Nanobody design against a carboxymuconolactone decarboxylase family protein

A helical surface that mixes hydrophobic and charged side chains poses a chemical problem: a binder has to cover the greasy patches without burying a charge that has no partner. The surface here belongs to a carboxymuconolactone decarboxylase family protein from Bacillota, and the binder is a nanobody. Every structure and binding effect below, however plausible, is computed and not measured.

Target sequence: MARNHWTILGELDPELNDKITAWRTQLVNDNTKLERKYRELINVAMACILKQEPVILAHAKLAYQNGATKDEILGTVEQVLTMGGFPSFRMAMLTLDEFFHEEEQK

Starting nanobody: QVQLQESGGGLVQAGGSLRLSCAASGSTDDIYAMGWYRQAPGKQREFVAISEDGITTYAGSVKGRFTISRDNAKNTVYLQMNSLEPEDTAVYYCNVIKGYKDYWGQGTQVTVSA

In silico complex, binder last:
């Protein structure tokens, strides 16, 4: 993995990095208050608003793996319009174009 | 852009271990996520594990038995598979997310005999 903000934090403040990693891992993997499908759809919407293409794709795939339909993922991206505007929506649709039209498992 | 080469598959008895490797080459800067999927004959490809944004996530069926790790210097992701069961028999595929696209390897066969 190339250098990123987690690598940098791990070098500069490893105790905080460890705590954040544990907390994030719990929310991603073990949050019992909301089923994984819905957590991943929320992550798709947030990533769209934050304009992070690889995050959008990763969490759309995780939502699908956890039982979300492609229609539900599309609806989530459409909901982004309410608070993310057209630029976030356009980027999300372009990012997920191949994902939405995929007939074979990749 | 990104070329992926898996290795380390083979035949192993139940209870045994294997370590898969996936080396990424080509345009490997800014790889966001690296992970593993598998496909048994007649079944859909299913998620196994992913290393994404510093967090590792596992499918329930492999949690506790499999460990994903990376070698940043070699752009290589590993899957350590312990306590293998016949149900783990599949072709294992490396998957990489860079930008708005994902990339897939050719796959490596893992066969677990009783």

Numbering is sequential along each chain and follows no antibody scheme. Each trial mutates the baseline, the best binder so far.

In trial 1, consider I50M+Y100S, in CDR2 and CDR3. The starting design has no reliable pose, so neither old residue has assignable contacts. The pair is predicted to improve binding greatly and becomes the baseline. Met50 rests on target Leu62, and Ser100 on target Glu53 and Thr95. Flexible methionine may suit the leucine, or removing tyrosine may relieve crowding.

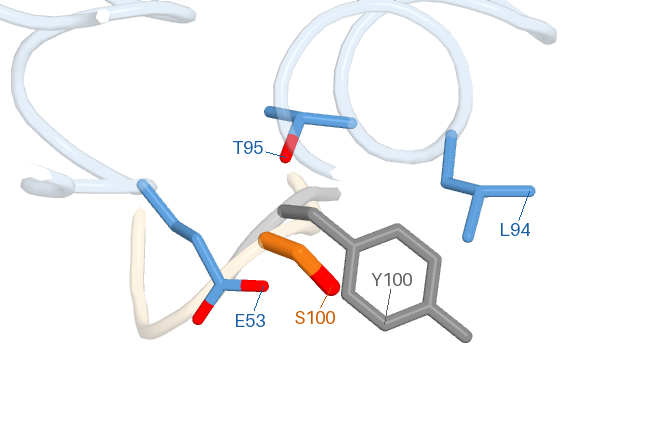
Y100S near target Glu53, Leu94 and Thr95, with the old side chain gray, the new one orange and target residues blue. These views use one predicted model apiece and draw its polar contacts as dashes; a bond that most other predictions lack is treated as absent in the text.

Trial 2 is Y32F+D53Y. Tyr32 in CDR1 lies against target Pro54, Val55 and Ala58, while Asp53 in CDR2 hydrogen-bonds to target Trp6 and forms a salt bridge with Arg24. When these mutations are introduced, predicted binding is greatly weakened. No reliable pose remains. Losing the aspartate's charge is a plausible cause, though the missing Tyr32 hydroxyl may also matter.

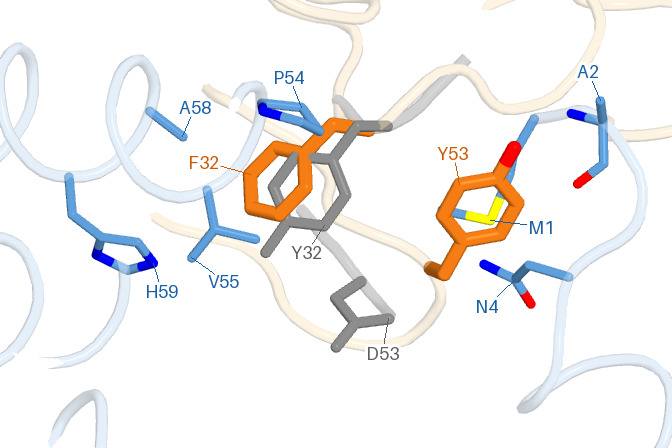
Y32F+D53Y laid onto the baseline pose, near target Asn4, Pro54, Val55, Ala58 and His59.

Trial 3 is T56Q+T57S, in CDR2. Thr56 makes a backbone hydrogen bond to target Asn29, and Thr57 grazes target Asn29, Arg36 and Leu62. In summary, the predicted change is neutral, and the baseline stays. Gln56 keeps the backbone bond, which needs no particular side chain, and Ser57 hydrogen-bonds to target Arg36.

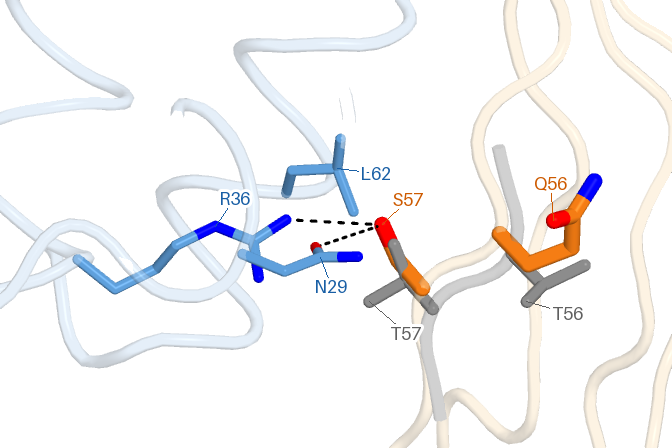
T56Q+T57S near target Asn29, Arg36 and Leu62.

In trial 4, consider T57K+S100D, which replaces the threonine beside target Arg36 and the serine on target Glu53 and Thr95. It is expected to worsen binding greatly. The model finds no convincing pose. Each mutation brings a charge near a like charge, lysine by arginine and aspartate by glutamate, so either could be repelled.

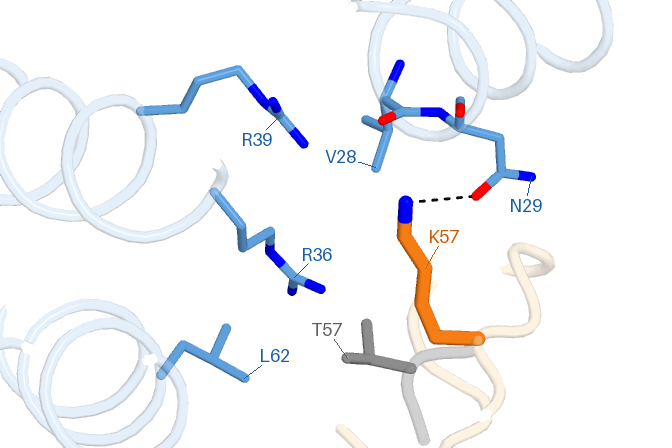
T57K near target Asn29, Arg36, Arg39 and Leu62.

Trial 5 is E52I+S100G. Glu52 in CDR2 touches and hydrogen-bonds to target His59, and Ser100 sits on target Glu53 and Thr95. With this pair, predicted binding is improved, and the variant becomes the baseline. Ile52 takes over from Met50 on target Leu62, while Gly100 only skims the surface. Binder Tyr32 gains a hydrogen bond to target His59, and binder Asn95 one to target Lys61. A hydrocarbon probably suits the leucine's surroundings better than a carboxylate, although glycine may share the credit.

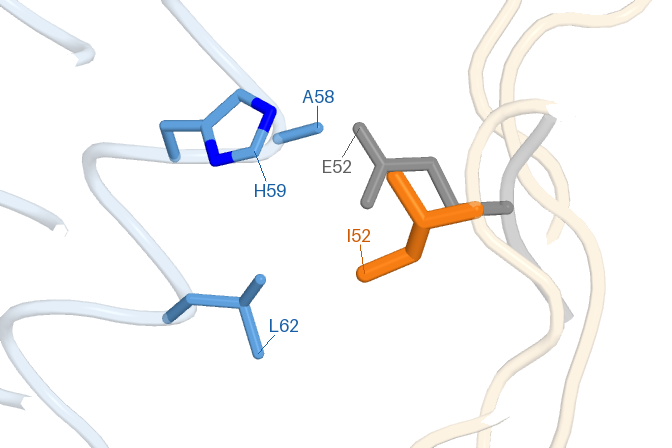
E52I near target Ala58, His59 and Leu62.

Trial 6 is D53H+G99I. Asp53 holds target Trp6 and Arg24, and Gly99 in CDR3 brushes target Glu53 and Pro54. The predicted result is a large setback. The pose becomes unreliable. Histidine cannot supply a negative charge for the arginine, and isoleucine may crowd the loop.

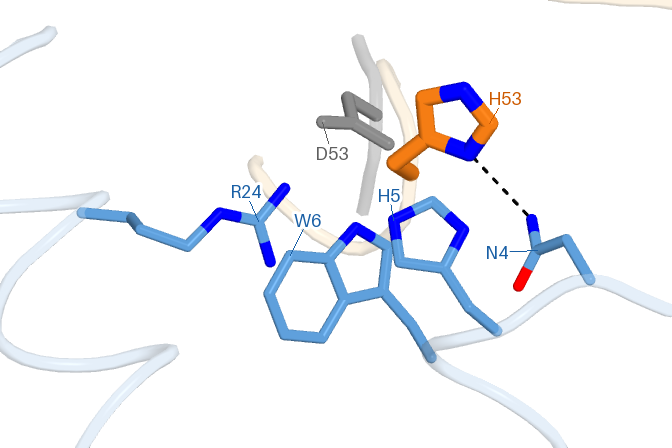
D53H near target Asn4, His5, Trp6 and Arg24.

In trial 7, consider T56Y+G99L, which enlarges the threonine whose backbone bonds to target Asn29 and the glycine near target Glu53 and Pro54. It is predicted to worsen binding. Tyr56 keeps the backbone bond and Leu99 only grazes target Pro54, but binder Tyr32 and Ile97 both lose their packing on that proline. The added bulk may displace them.

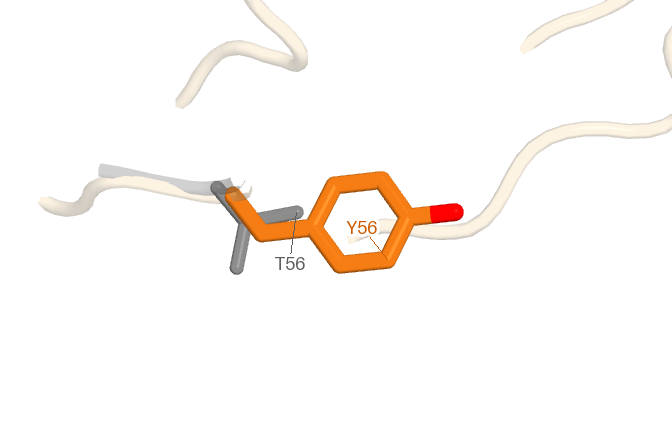
T56Y, with no target residue close enough to be drawn.

Trial 8 is Y32N+G99S. Tyr32 covers target Pro54, Val55 and Ala58 and hydrogen-bonds to His59, while Gly99 has only glancing contacts. When the pair enters the baseline, modelled binding is much weaker. Asn32 retains only target Pro54, Ser99 has no lasting contact, and binder Asp53 loses its hydrogen bond to target Trp6 and its salt bridge. A small polar residue probably cannot replace the ring on this hydrophobic patch.

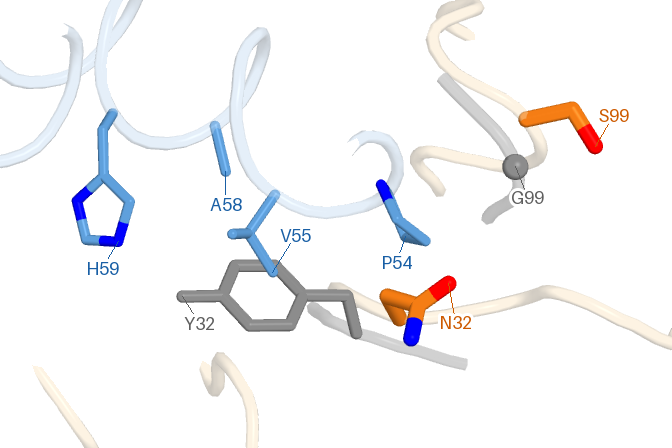
Y32N+G99S near target Pro54, Val55, Ala58 and His59.

Trial 9 is I55L+I97T. Ile55 in CDR2 packs against target Arg24, Thr25 and Val28, and Ile97 in CDR3 against target Pro54, Leu57, Ala58 and Lys61. In summary, a large setback is predicted. Leu55 loses target Thr25, and Thr97 loses target Ala58 while hydrogen-bonding to Lys61. The new bond apparently does not make up for poorer packing.

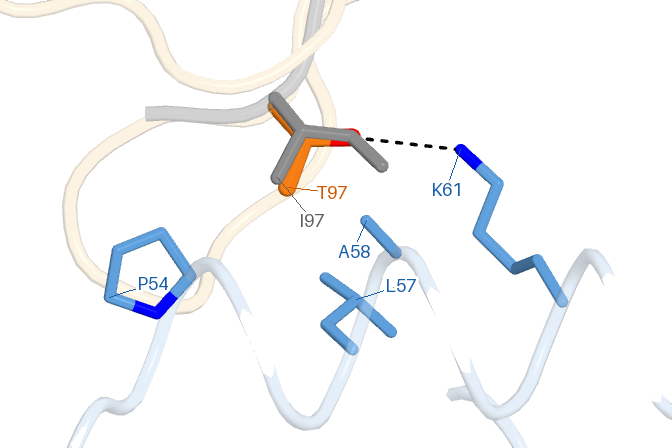
I97T near target Pro54, Leu57, Ala58 and Lys61.

In trial 10, consider D53R+G54N, which replaces the partner of target Trp6 and Arg24 and a neighbouring glycine with no stable contact. It is expected to worsen binding greatly. No dependable pose emerges. Arginine facing arginine would turn attraction into repulsion, and the loop may also need glycine's flexibility.

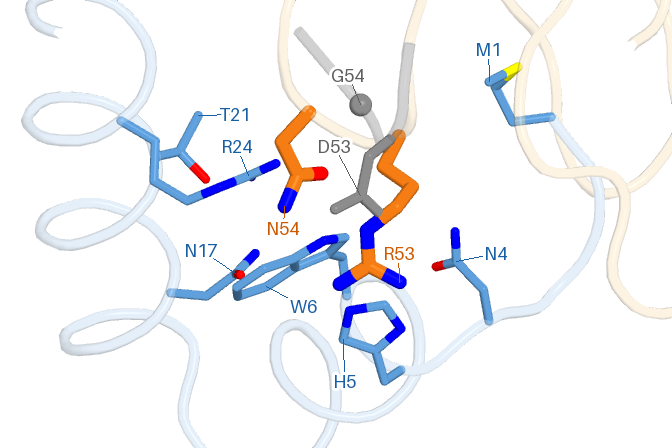
D53R+G54N laid onto the baseline pose, near target Trp6, Thr21 and Arg24.

Trial 11 is T57Y+K101Y. In this baseline Thr57 hydrogen-bonds to target Asn29, and Lys101 in CDR3 grazes target Leu57. With these mutations, predicted binding is weakened. Tyr57 packs against target Val28 and Leu62, while Tyr101 remains peripheral. Binder Thr56 loses its backbone bond and Asp53 its salt bridge, suggesting that the ring at 57 shifts CDR2.

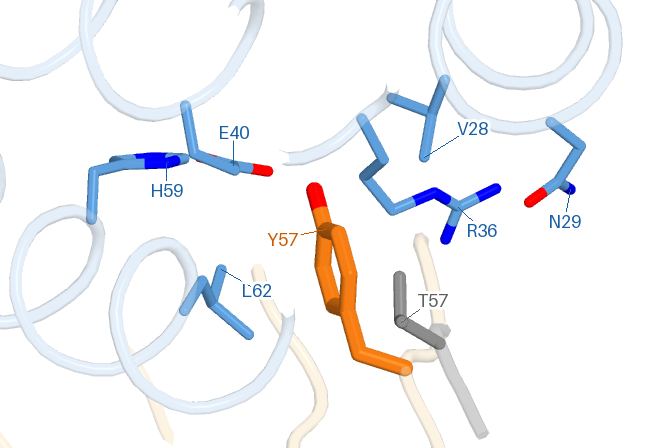
T57Y near target Val28, Asn29, Arg36 and Leu62.

Trial 12 is Y32T+T57S, replacing the ring over target Pro54, Val55 and Ala58 and the threonine bonded to target Asn29. The computed result is a large setback. Thr32 touches only target Pro54, bonding to its backbone, and Ser57 bonds to target Arg36. Binder Asp53 again loses its salt bridge and its hydrogen bond to target Trp6. Since trial 3 tolerates Ser57, the missing ring is the likelier cause.

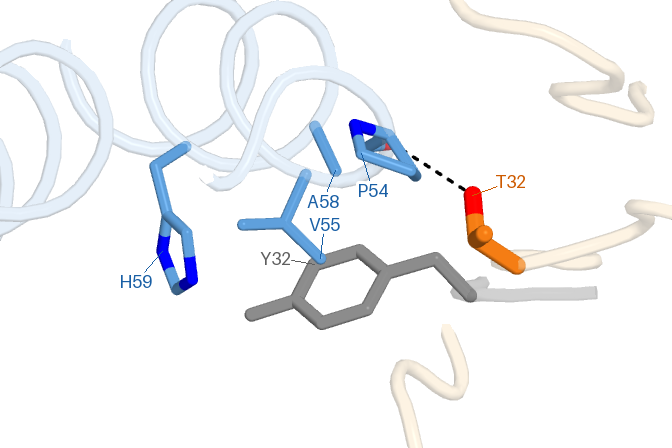
Y32T near target Pro54, Val55, Ala58 and His59.

In trial 13, consider N95S+G100I, in CDR3. Asn95 hydrogen-bonds to target Lys61, and Gly100 skims target Glu53, Pro54, Leu57 and Thr95. The pair is predicted to worsen binding. Ser95 keeps the bond and Ile100 packs against target Glu53 and Thr95, but binder Tyr32, Ile52 and Ile97 each lose a contact. Bulk at 100 may push the binder out of position.

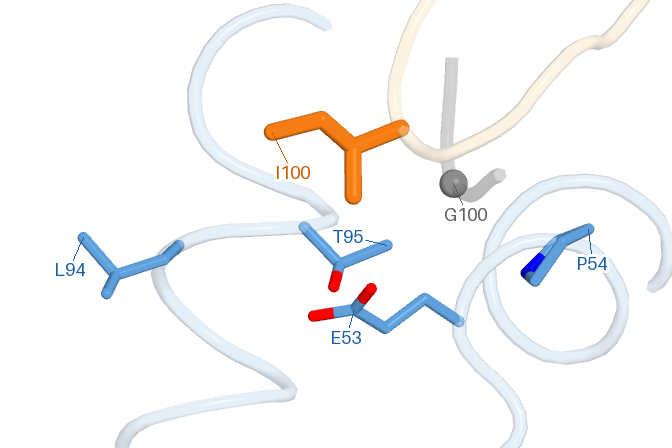
G100I near target Glu53, Pro54, Leu94 and Thr95.

Trial 14 is Y32N+T57D. Tyr32 spans the patch from target Pro54 to His59, and Thr57 bonds to target Asn29. When both are replaced, predicted binding is greatly weakened. No trustworthy pose is found. Aspartate might in principle pair with target Arg36, but any such benefit is hidden in a variant that also lacks the ring.

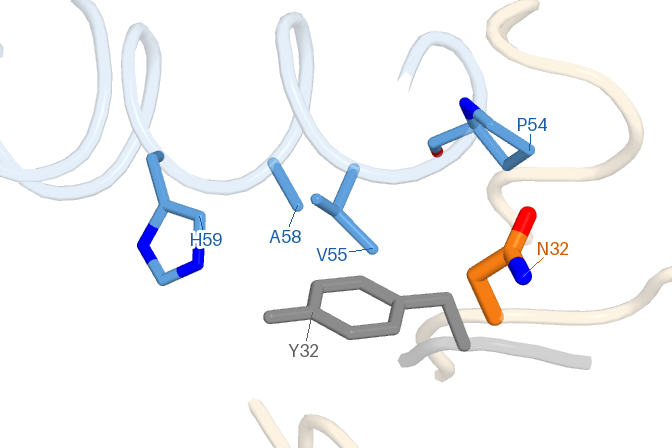
Y32N near target Pro54, Val55, Ala58 and His59.

Trial 15 is M34Y+T57S. Met34 in CDR1 has no stable target contact, and Thr57 bonds to target Asn29. In summary, a setback is predicted. Tyr34 makes no lasting contact either, Ser57 switches to target Arg36, and binder Ile97 loses target Lys61. The contacts do not clearly explain the result, though tyrosine may disturb the nanobody's own packing.

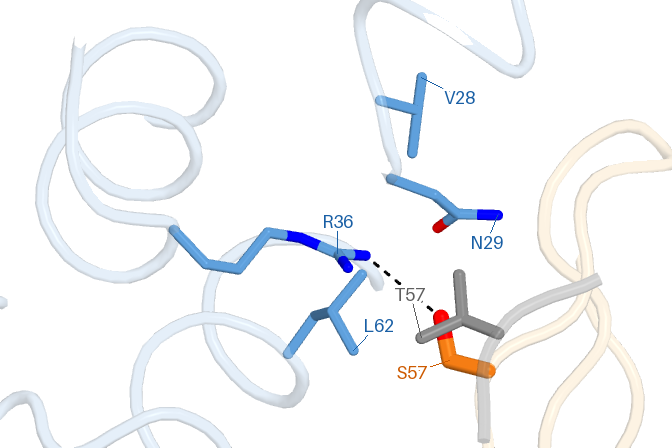
T57S near target Val28, Asn29, Arg36 and Leu62.

In trial 16, consider I97V+D102N, in CDR3. Ile97 lies against target Pro54, Leu57, Ala58 and Lys61, and Asp102 forms a salt bridge with that lysine. The pair is expected to worsen binding greatly. The model no longer settles on a pose. Both changes are conservative, but one trims hydrophobic surface and the other removes a charge, and either could be responsible.

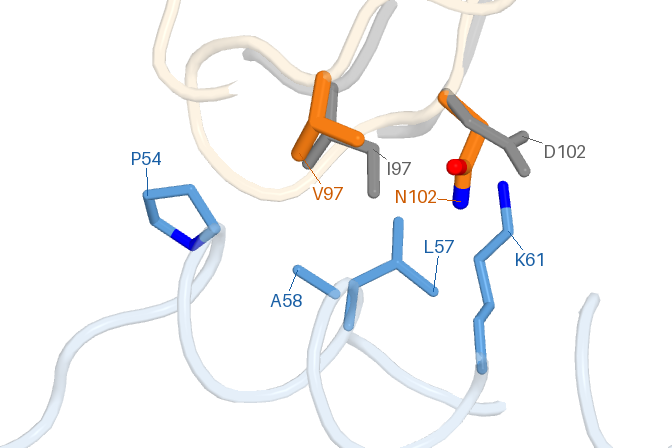
I97V+D102N laid onto the baseline pose, near target Pro54, Leu57, Ala58 and Lys61.

Trial 17 is I52F+T56D. Ile52 rests on target Leu62, and Thr56 makes the backbone bond to target Asn29. With this pair, predicted binding is improved, and the variant becomes the baseline. Phe52 covers both target His59 and Leu62, and Asp56 keeps the backbone bond. Binder Met50 returns to target Leu62, framework Tyr37 meets target Lys61, and framework Lys63 pairs with target Asp30, though binder Tyr32 loses its bond to target His59. The broader ring probably fits better, but Asp56 may contribute.

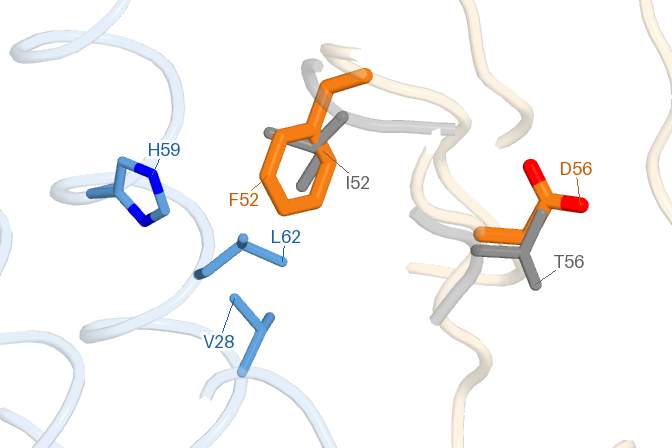
I52F+T56D near target Val28, His59 and Leu62.

Trial 18 is Y32N+F52I. Tyr32 covers target Pro54, Val55 and Ala58, and Phe52 covers target His59 and Leu62. The predicted result is a large setback. Asn32 keeps only target Pro54, Ile52 barely reaches the helix, and binder Asp53 loses its salt bridge and its hydrogen bond to target Trp6. The resemblance to trials 8 and 12 suggests that the ring at 32 helps position CDR2.

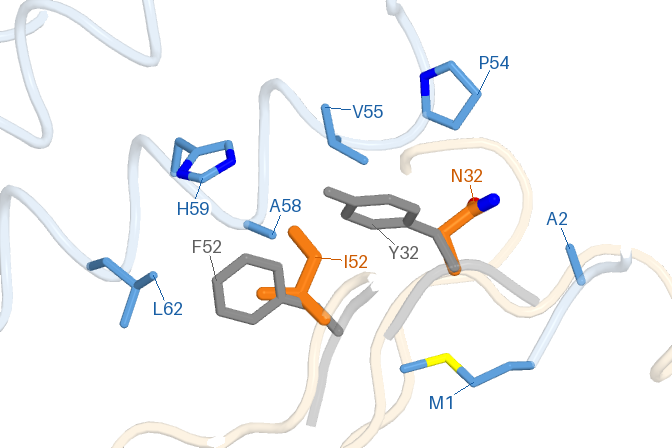
Y32N+F52I near target Pro54, Val55, Ala58, His59 and Leu62.

The best design overall comes from trial 17 and carries I50M+E52F+T56D+Y100G relative to the start. Its predicted binding is far better than the starting design's, and its modelled interface is moderately confident.

Final nanobody: QVQLQESGGGLVQAGGSLRLSCAASGSTDDIYAMGWYRQAPGKQREFVAMSFDGIDTYAGSVKGRFTISRDNAKNTVYLQMNSLEPEDTAVYYCNVIKGGKDYWGQGTQVTVSA

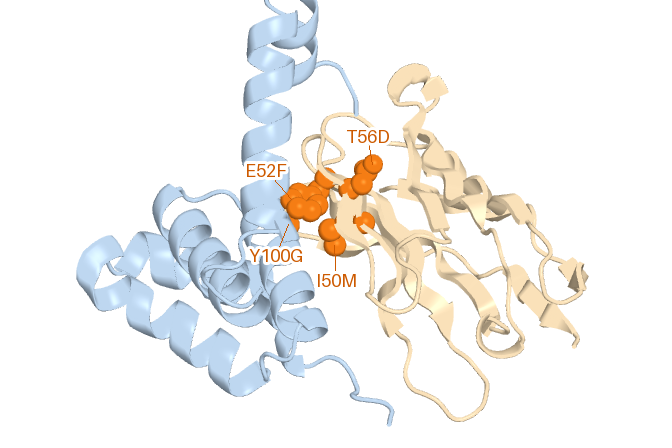
The final complex, with the target pale blue, the binder pale orange and side chains that differ from the start as orange spheres.

The predictions favor hydrophobic cover along the target helix from Pro54 to Leu62: tyrosine at binder position 32, isoleucine at 97, phenylalanine at 52 and methionine at 50. Binder Ile55 covers a second patch around target Val28. At the edges they favor matched polar groups, with binder Asp53 facing target Trp6 and Arg24, binder Asn95 and Asp102 facing target Lys61, and a small hydroxyl side chain at 57 near target Asn29 and Arg36. Glycine suits binder positions 99 and 100, while position 56 binds through its backbone and appears more permissive.

Because the mutations come in pairs, these preferences are inferences. The predictions argue against shrinking binder Tyr32 or Ile97, removing the charge of Asp53 or Asp102, adding bulk at 57, 99 or 100, and placing like charges beside target Arg24, Arg36 or Glu53.